# Antibody substitutions at a helix-and-strand site on RsbW

A phenylalanine sat among proline and leucine side chains on a helix of the target, the serine-protein kinase RsbW from Gammaproteobacteria. Neighbouring strands and polar loops completed the site for an antibody Fv. Every structure and effect on binding here came from a prediction model, so each is a plausible guess rather than a measurement.

Target: MLRIERIHLLSRADMLKPLRKFMRQLAKKQGCSEENIECLVMAINEACMNVIQHAYNNKNNEEIIVEFYKQKNELIIKVIDFANCVDISQIKSRDLKEIRPGGLGVHIINEVMDSVEYKHGLNEKGNVLEMRKQLNKCVSDS

Starting design: VH: QVQLVQSGAEVKKPGASVKVSCKAFGYSLIFYYMHWVRQAPGQGLEWVGWIDDDDGETNYAQKFQGRVTMTRDTSISTAYMELSRLRSDDTAVYYCARQAVLQPDYIIWGQGTMVTVSS VL: DIQMTQSPSSVSASVGDRVTIACRASESIDYNLNWYQQRPGKAPQLLIYAASRLKSGVPSRFSGSGSGTDFTLTINSLQPEDFATYYCQQNSNDTWTFGGGTKLEIK

Computed backbone of the complex, before any changes:
Amino acid sequence: MLRIERIHLLSRADMLKPLRKFMRQLAKKQGCSEENIECLVMAINEACMNVIQHAYNNKNNEEIIVEFYKQKNELIIKVIDFANCVDISQIKSRDLKEIRPGGLGVHIINEVMDSVEYKHGLNEKGNVLEMRKQLNKCVSDS
Amino acid sequence: QVQLVQSGAEVKKPGASVKVSCKAFGYSLIFYYMHWVRQAPGQGLEWVGWIDDDDGETNYAQKFQGRVTMTRDTSISTAYMELSRLRSDDTAVYYCARQAVLQPDYIIWGQGTMVTVSS
Amino acid sequence: DIQMTQSPSSVSASVGDRVTIACRASESIDYNLNWYQQRPGKAPQLLIYAASRLKSGVPSRFSGSGSGTDFTLTINSLQPEDFATYYCQQNSNDTWTFGGGTKLEIK
Repeated sequence: MLRIERIHLLSRADMLKPLRKFMRQLAKKQGCSEENIECLVMAINEACMNVIQHAYNNKNNEEIIVEFYKQKNELIIKVIDFANCVDISQIKSRDLKEIRPGGLGVHIINEVMDSVEYKHGLNEKGNVLEMRKQLNKCVSDS
Repeated sequence: QVQLVQSGAEVKKPGASVKVSCKAFGYSLIFYYMHWVRQAPGQGLEWVGWIDDDDGETNYAQKFQGRVTMTRDTSISTAYMELSRLRSDDTAVYYCARQAVLQPDYIIWGQGTMVTVSS
Repeated sequence: DIQMTQSPSSVSASVGDRVTIACRASESIDYNLNWYQQRPGKAPQLLIYAASRLKSGVPSRFSGSGSGTDFTLTINSLQPEDFATYYCQQNSNDTWTFGGGTKLEIK
């Protein structure tokens, strides 16, 4: 698994436009179809928006790390935050069957990505969202 | 690792123009603004403007509106700043600086280009 | 345009001293403030971004604080290599404005 890029953003909504532009450029370089490019752009935007709004509670001076990996023909995107996992659990203290972390954005991510996995960060601090998309349907226009 | 290398020193007469180049070496996928900043001898830093490397959009400090033109040639990874109708108080070191928005702790500066304007 | 007022314009200090440099913006810039160090004949180098975040590799004796309009750079226990000129710089609205600079000289 080869890391192809690593970026970090301040937790501000005005970082999402540059993030979408970057995602589009990266996906084009990998030969993705326009449909898959828009799926990737939507997914990363919603993932980072969820971190800003829900993990950081709209604080604008926190960091989000995004790492991009390629394995065979699969693009792997890890969205990493440093929010307190206990705070997230307390906000979501209702029945896990009825209340899901990420709300509407998680639904969108699950619809456009091939797999989505949530993990705790190192030493039970922070969160990692791992998203995967197959590039087999990304067409290289030669 | 990106490096910025600027063109050499220039000596100009008042009323002339100068065009300074800034060539980027190294690979980067992250989009950026190329800023231009000048520093007169013994003085502070003064922002001139930026050019968006991706689409060529520019934004100039009001002081330089009408006298500065920033361009880039993406095929050779080079940005340019041209300053016209030069005056003696345009004598300065001109720096290019690259700011990647998605790497806020990563600002890269060129080595500077001395422009001397004298009669 | 956003104006940046930096004070003092110069300071004399000894190795081991603590120095504080102030920067004020003419309007709120939230946390959009950088601090630079410039040695003679060299390009500026980033020390602190987003008002208080230390760039990797910068010694921990450097710290920044503030938000909105009032910002401070603090250098604890000055070292010989810290004698340089320091600038604040706003980047709030896709423009840059530098403070007037503070020359830190050895006493």

Numbering runs sequentially along each chain, without an antibody scheme. Binder residues carry VH or VL, and all others belong to the target. At the start, CDR-H1 and CDR-H2 faced the helix around K21 and F22, CDR-H3 lay between that helix and the H8 strand, and VL met L10, R12, N60, N61 and E63.

## The helix face and the polar rim

The first mutant, VH I30L, replaced a CDR-H1 isoleucine that rested on F22. Its predicted affinity was higher than that of the starting design, and it was kept. Leucine still met F22, while VH F31 traded P18 for Q25. Moving the branch point away from the backbone may have let the loop settle better.

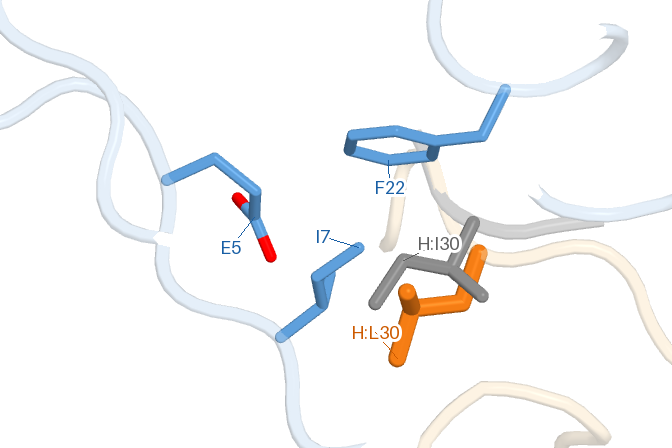
VH I30L beside target E5, I7 and F22, with the old side chain gray, the new one orange and target residues blue. Dashes in these pictures mark polar contacts in a single prediction; the text counts only contacts that most of the models share.

VH Q103N/VL R53K changed a glutamine hydrogen-bonded to the R6 and H8 backbone, and an arginine that bonded to the N61 backbone and formed salt bridges with E62 and E63. For this pair, predicted binding got better, and both were carried forward. The asparagine lay against I7 and H8 and bonded to the H8 backbone. The lysine kept the N61 bond and leaned on L10 and E63 without salt bridges. Closer packing may have outweighed charge pairing, though neither substitution was tested alone here.

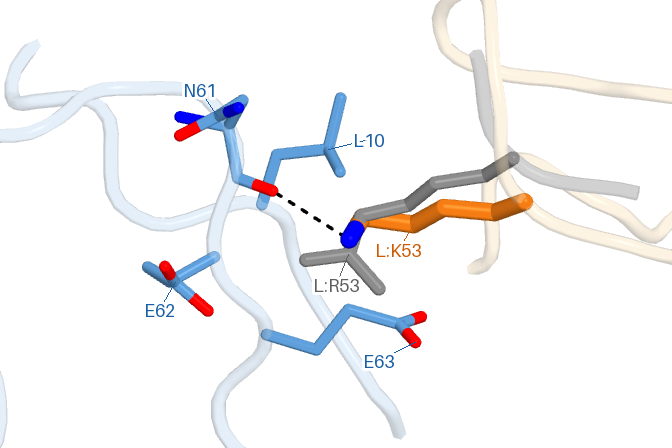
VL R53K among target L10, N61, E62 and E63.

VH D54R/VL Y31R replaced an aspartate paired with K21 and a tyrosine lying against N61. This mutant was predicted to associate far less readily than the best design so far. Neither arginine could be placed reliably. A positive charge facing K21 was a likely liability, but losing the tyrosine ring could also have mattered.

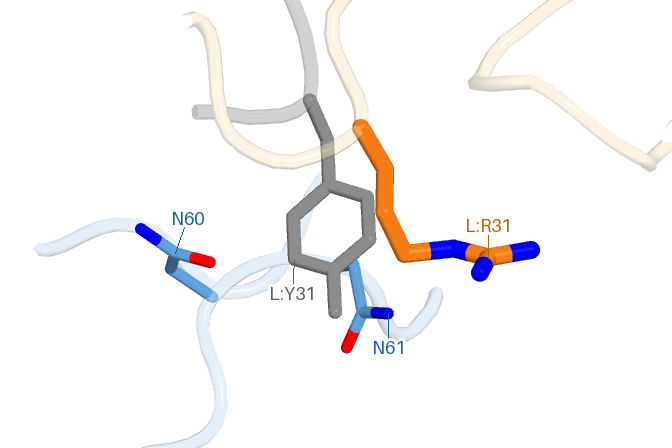
VL Y31R near target N60 and N61.

## CDR-H3 and its neighbours

VH L102N/VH D105K altered a leucine touching P18, L19 and F22, and an aspartate hydrogen-bonded to H8. Its computed affinity was far lower than that of the best design so far. The model gave no dependable arrangement to inspect. An amide would presumably be costly to bury in that greasy patch, although the charge reversal might have contributed.

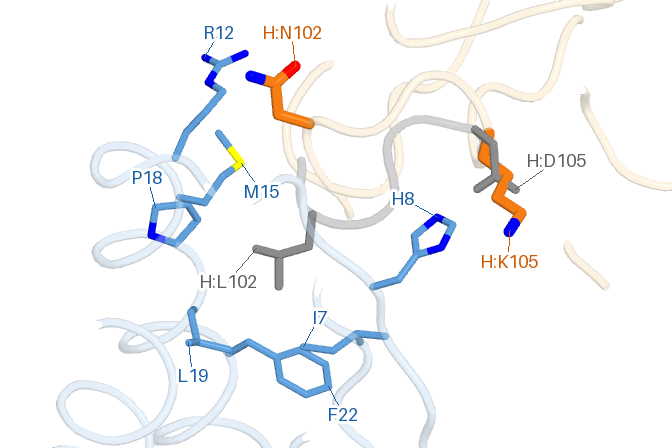
VH L102N/VH D105K laid onto the earlier design's pose, with target H8, R12, P18, L19 and F22.

VH L102I/VH D105N changed the same helix-facing leucine and H8-bonded aspartate. When it came to these substitutions, modelled binding got much worse. Isoleucine reached L9, P18 and L19 but missed F22, and asparagine lost the H8 bond and only grazed L10. Either the leucine's shape or the aspartate's bond, or both, seemed hard to replace.

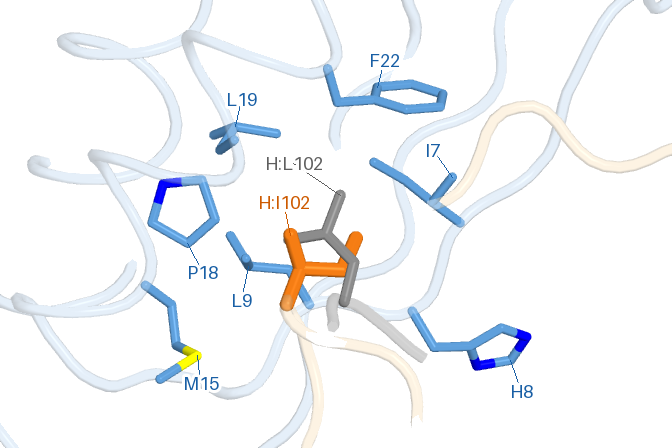
VH L102I among target L9, P18, L19 and F22.

VH F31W enlarged a ring that contacted K21, F22 and Q25. The mutant was expected to associate about as readily as the best design so far, and it was not kept. Tryptophan met P18 and K21, while VH Y27 reached K29. The contacts gained and lost perhaps cancelled out.

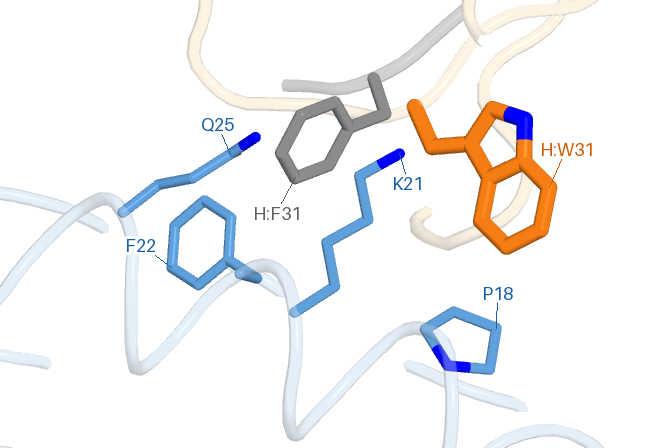
VH F31W beside target P18, K21, F22 and Q25.

VH N103D/VL Y49A replaced the asparagine lying along I7 and H8, and a framework tyrosine that touched and hydrogen-bonded to E63. Predicted affinity fell far below that of the best design so far. The resulting geometry was too uncertain to assign contacts. A charge against the strand and a gap left by the ring were both plausible causes.

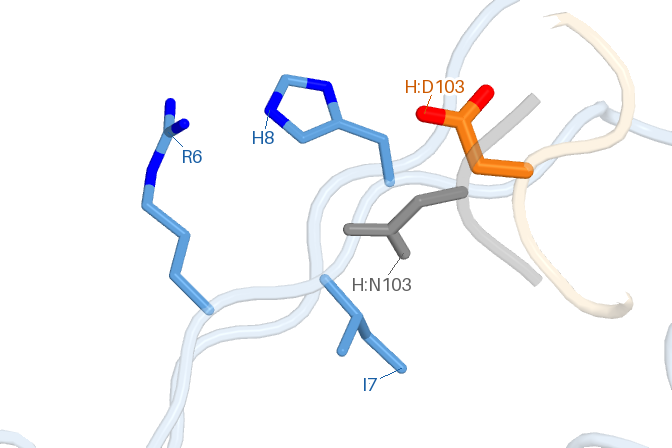
VH N103D along target R6, I7 and H8.

VH F31L/VL S52N exchanged the phenylalanine on K21, F22 and Q25, along with a serine that had no lasting target contact. With this pair, computed binding improved, and it became the best design so far. Leucine retained K21 and F22, and asparagine brushed N61. VL A50 gained a backbone hydrogen bond to N61, VL K53 settled against N61, and VH L30 reached E5. The benefit could have arisen in either chain.

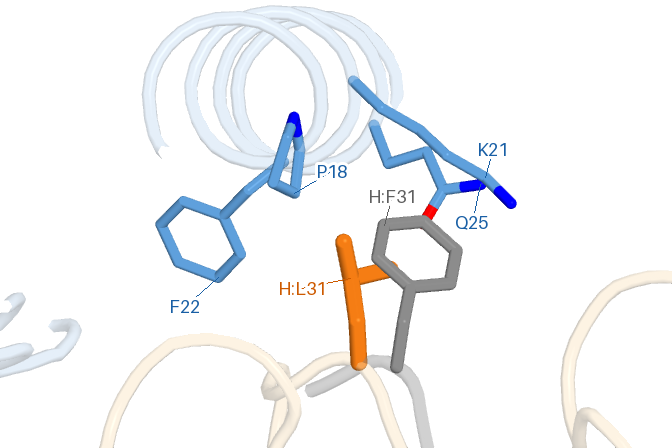
VH F31L facing target P18, K21, F22 and Q25.

VH L102V/VL Y49N shortened the leucine on P18, L19 and F22, and the tyrosine on H8 and E63. In the model, this mutant associated far less readily than the best design so far. Valine touched I7, L9 and P18 but missed L19 and F22, while asparagine only skimmed L10. The smaller side chains probably left both regions underfilled.

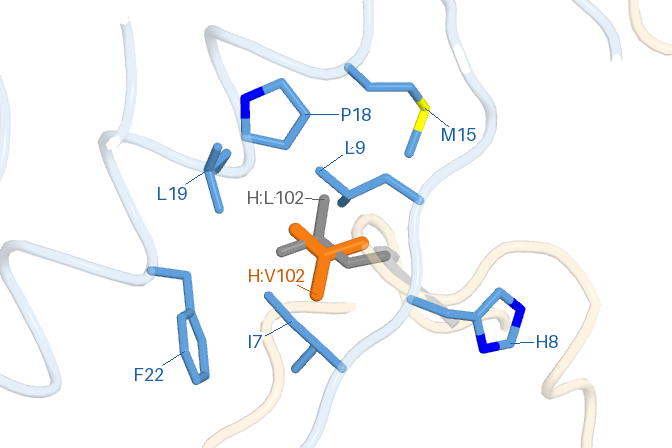
VH L102V with target I7, L9, P18, L19 and F22.

VH L102F/VH N103D changed that same leucine and the adjacent asparagine, which touched I7 and H8 and bonded to the H8 backbone. Its predicted affinity was far lower than that of the best design so far. Phenylalanine kept the leucine's partners and added I7, L9, M15 and a backbone bond to H8, but aspartate scarcely reached H8. Wider contact was evidently not enough. Both mutants carrying VH N103D fared badly, which cast suspicion on the aspartate without clearing the larger ring.

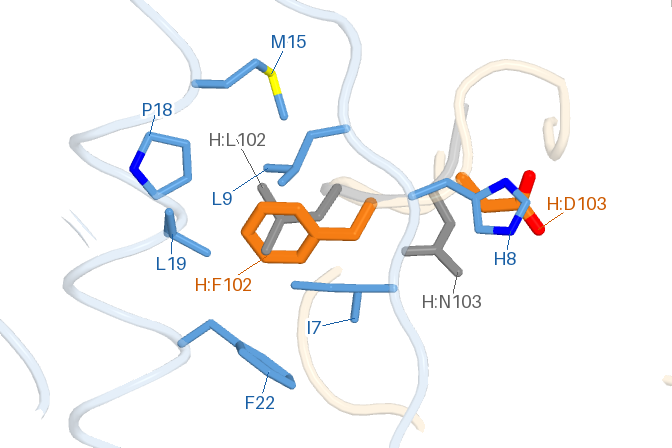
VH L102F/VH N103D among target I7, H8, L9, M15, P18, L19 and F22.

## CDR-H1 and the VL edge

VH Y33T/VL Y49F replaced a VH tyrosine with no persistent target contact and the VL tyrosine that touched H8 and E63 and hydrogen-bonded to the latter. Here predicted binding got better, and both substitutions were kept. Threonine also stayed clear of the target, while phenylalanine retained H8 and gave up E63. Together with the alanine and asparagine mutants, this suggested that the ring at VL 49 mattered more than its hydroxyl. The contacts did not explain the gain itself.

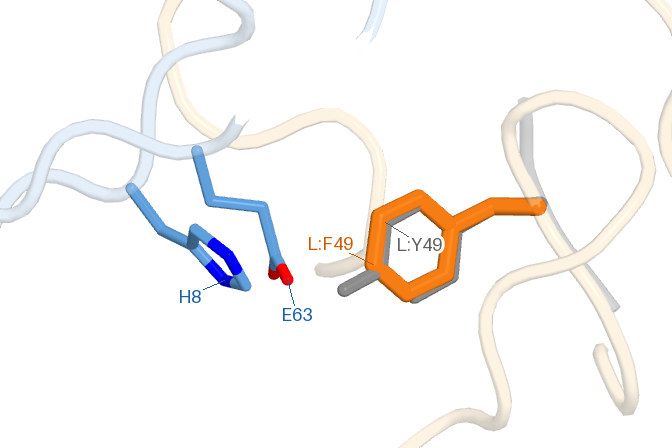
VL Y49F near target H8 and E63.

VH L30I/VL N91S changed the leucine now resting on E5 and a CDR-L3 asparagine without a stable target partner. The mutant was predicted to associate less readily than the best design so far. Isoleucine only brushed E5 and F22, serine stayed off the target, and VH N103 lost a bond it had by then formed to the R6 backbone. This agreed with the earlier preference for leucine at VH 30, though the serine might have contributed.

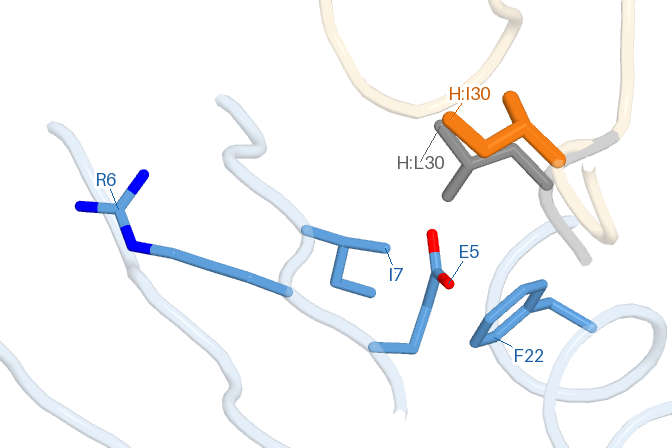
VH L30I beside target E5, R6, I7 and F22.

VH L31D/VL K53R replaced the leucine on K21 and F22, and the lysine on L10, N61 and E63. Compared with the best design so far, its computed affinity was much lower. Aspartate formed a salt bridge with K21, and arginine did so with E62 and E63. However, these positions lost F22 and L10 respectively, and VH D54 lost its bond to Q25. Charge pairs, which compete with water, apparently could not repay those losses.

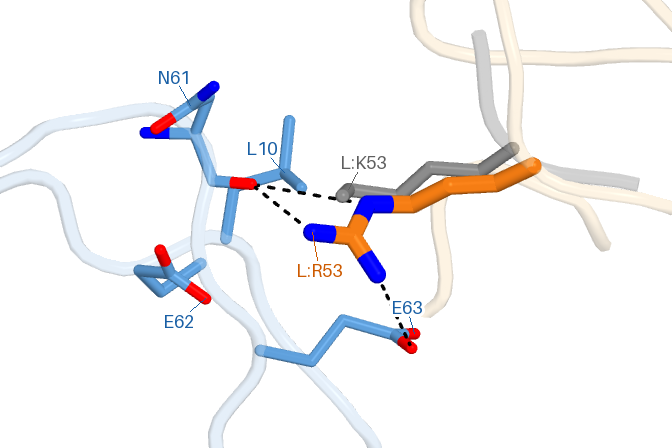
VL K53R among target L10, N61, E62 and E63.

VH L30H/VL A50Y altered the leucine on E5 and an alanine that touched L10 and bonded through its backbone to N61. For this combination, modelled binding got far worse. Histidine hydrogen-bonded to E5, and tyrosine spread over L10, R12, N60 and N61. Meanwhile VH L31 left F22, and the bonds to Q25 and R6 disappeared. The bulky tyrosine may have shifted the Fv, although its effect was not separated from the histidine's.

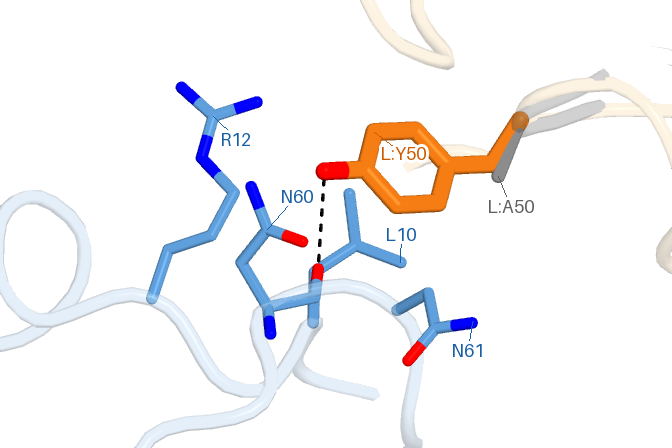
VL A50Y with target L10, R12, N60 and N61.

## Along the E5 to H8 strand

VH N103L replaced the asparagine that lay against I7 and H8 and bonded to the R6 backbone. This mutant was expected to associate less readily than the best design so far. Leucine preserved the packing but lost the R6 bond, even as VH L102 gained a backbone bond to H8. As a lone substitution, it suggested that the amide's hydrogen bonding was worth more than added hydrophobicity.

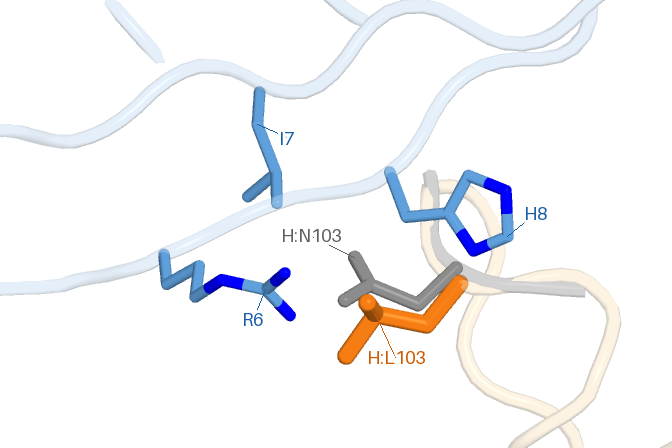
VH N103L along target R6, I7 and H8.

VH L30D/VH L31I changed the leucine on E5 and its neighbour on K21 and F22. Its predicted affinity was lower than that of the best design so far. Aspartate made no lasting contact, isoleucine met P18, K21 and F22, and the bonds to Q25 and R6 were again lost. Repulsion between the aspartate and E5 was a plausible cause, though the isoleucine might also have disturbed the loop.

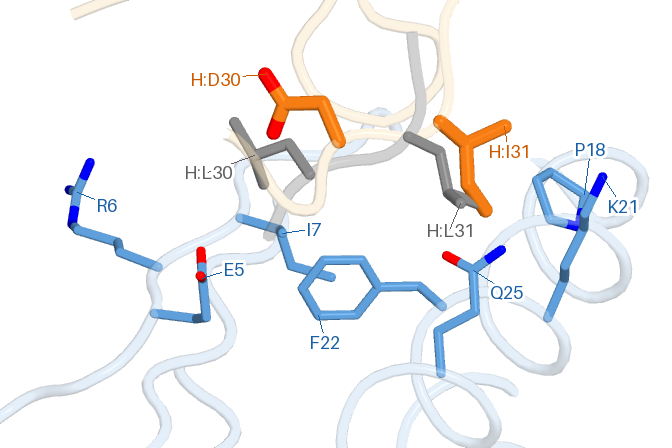
VH L30D/VH L31I near target E5, R6, P18, K21, F22 and Q25.

## The whole interface

The best design overall was the one reached with VH Y33T/VL Y49F, and it was predicted to bind far better than the start. It carried VH I30L/F31L/Y33T/Q103N and VL Y49F/S52N/R53K.

Final design: VH: QVQLVQSGAEVKKPGASVKVSCKAFGYSLLLYTMHWVRQAPGQGLEWVGWIDDDDGETNYAQKFQGRVTMTRDTSISTAYMELSRLRSDDTAVYYCARQAVLNPDYIIWGQGTMVTVSS VL: DIQMTQSPSSVSASVGDRVTIACRASESIDYNLNWYQQRPGKAPQLLIFAANKLKSGVPSRFSGSGSGTDFTLTINSLQPEDFATYYCQQNSNDTWTFGGGTKLEIK

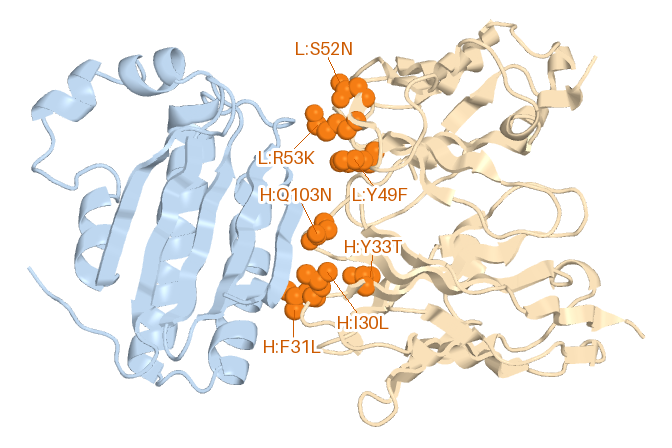
The final complex, with the target pale blue, the binder pale orange and side chains that differ from the start as orange spheres.

The predictions favored a closely fitted hydrophobic centre, with leucine at VH 102 against I7, L9, P18, L19 and F22. Beside it, they favored a short neutral amide at VH 103 to bond to the strand backbone, and leucines at VH 30 and VH 31 against E5, K21 and F22. The best designs also kept aspartates at VH 54 for K21 and Q25, and at VH 105 for H8. On the other chain, they had aromatic rings at VL 49 on H8 and VL 31 on N61, a small residue at VL 50, and lysine at VL 53 across L10, N61 and E63.

The predictions disfavored mutants that replaced the central leucine, put aspartate at VH 30, VH 31 or VH 103, reversed the charge at VH 54 or VH 105, removed the VL 49 ring, or enlarged VL 50. Most of these changes came in pairs, so individual blame remained uncertain. Overall, the model preferred side chains that preserved the helix packing and strand hydrogen bonding to those that added bulk or salt bridges at their expense.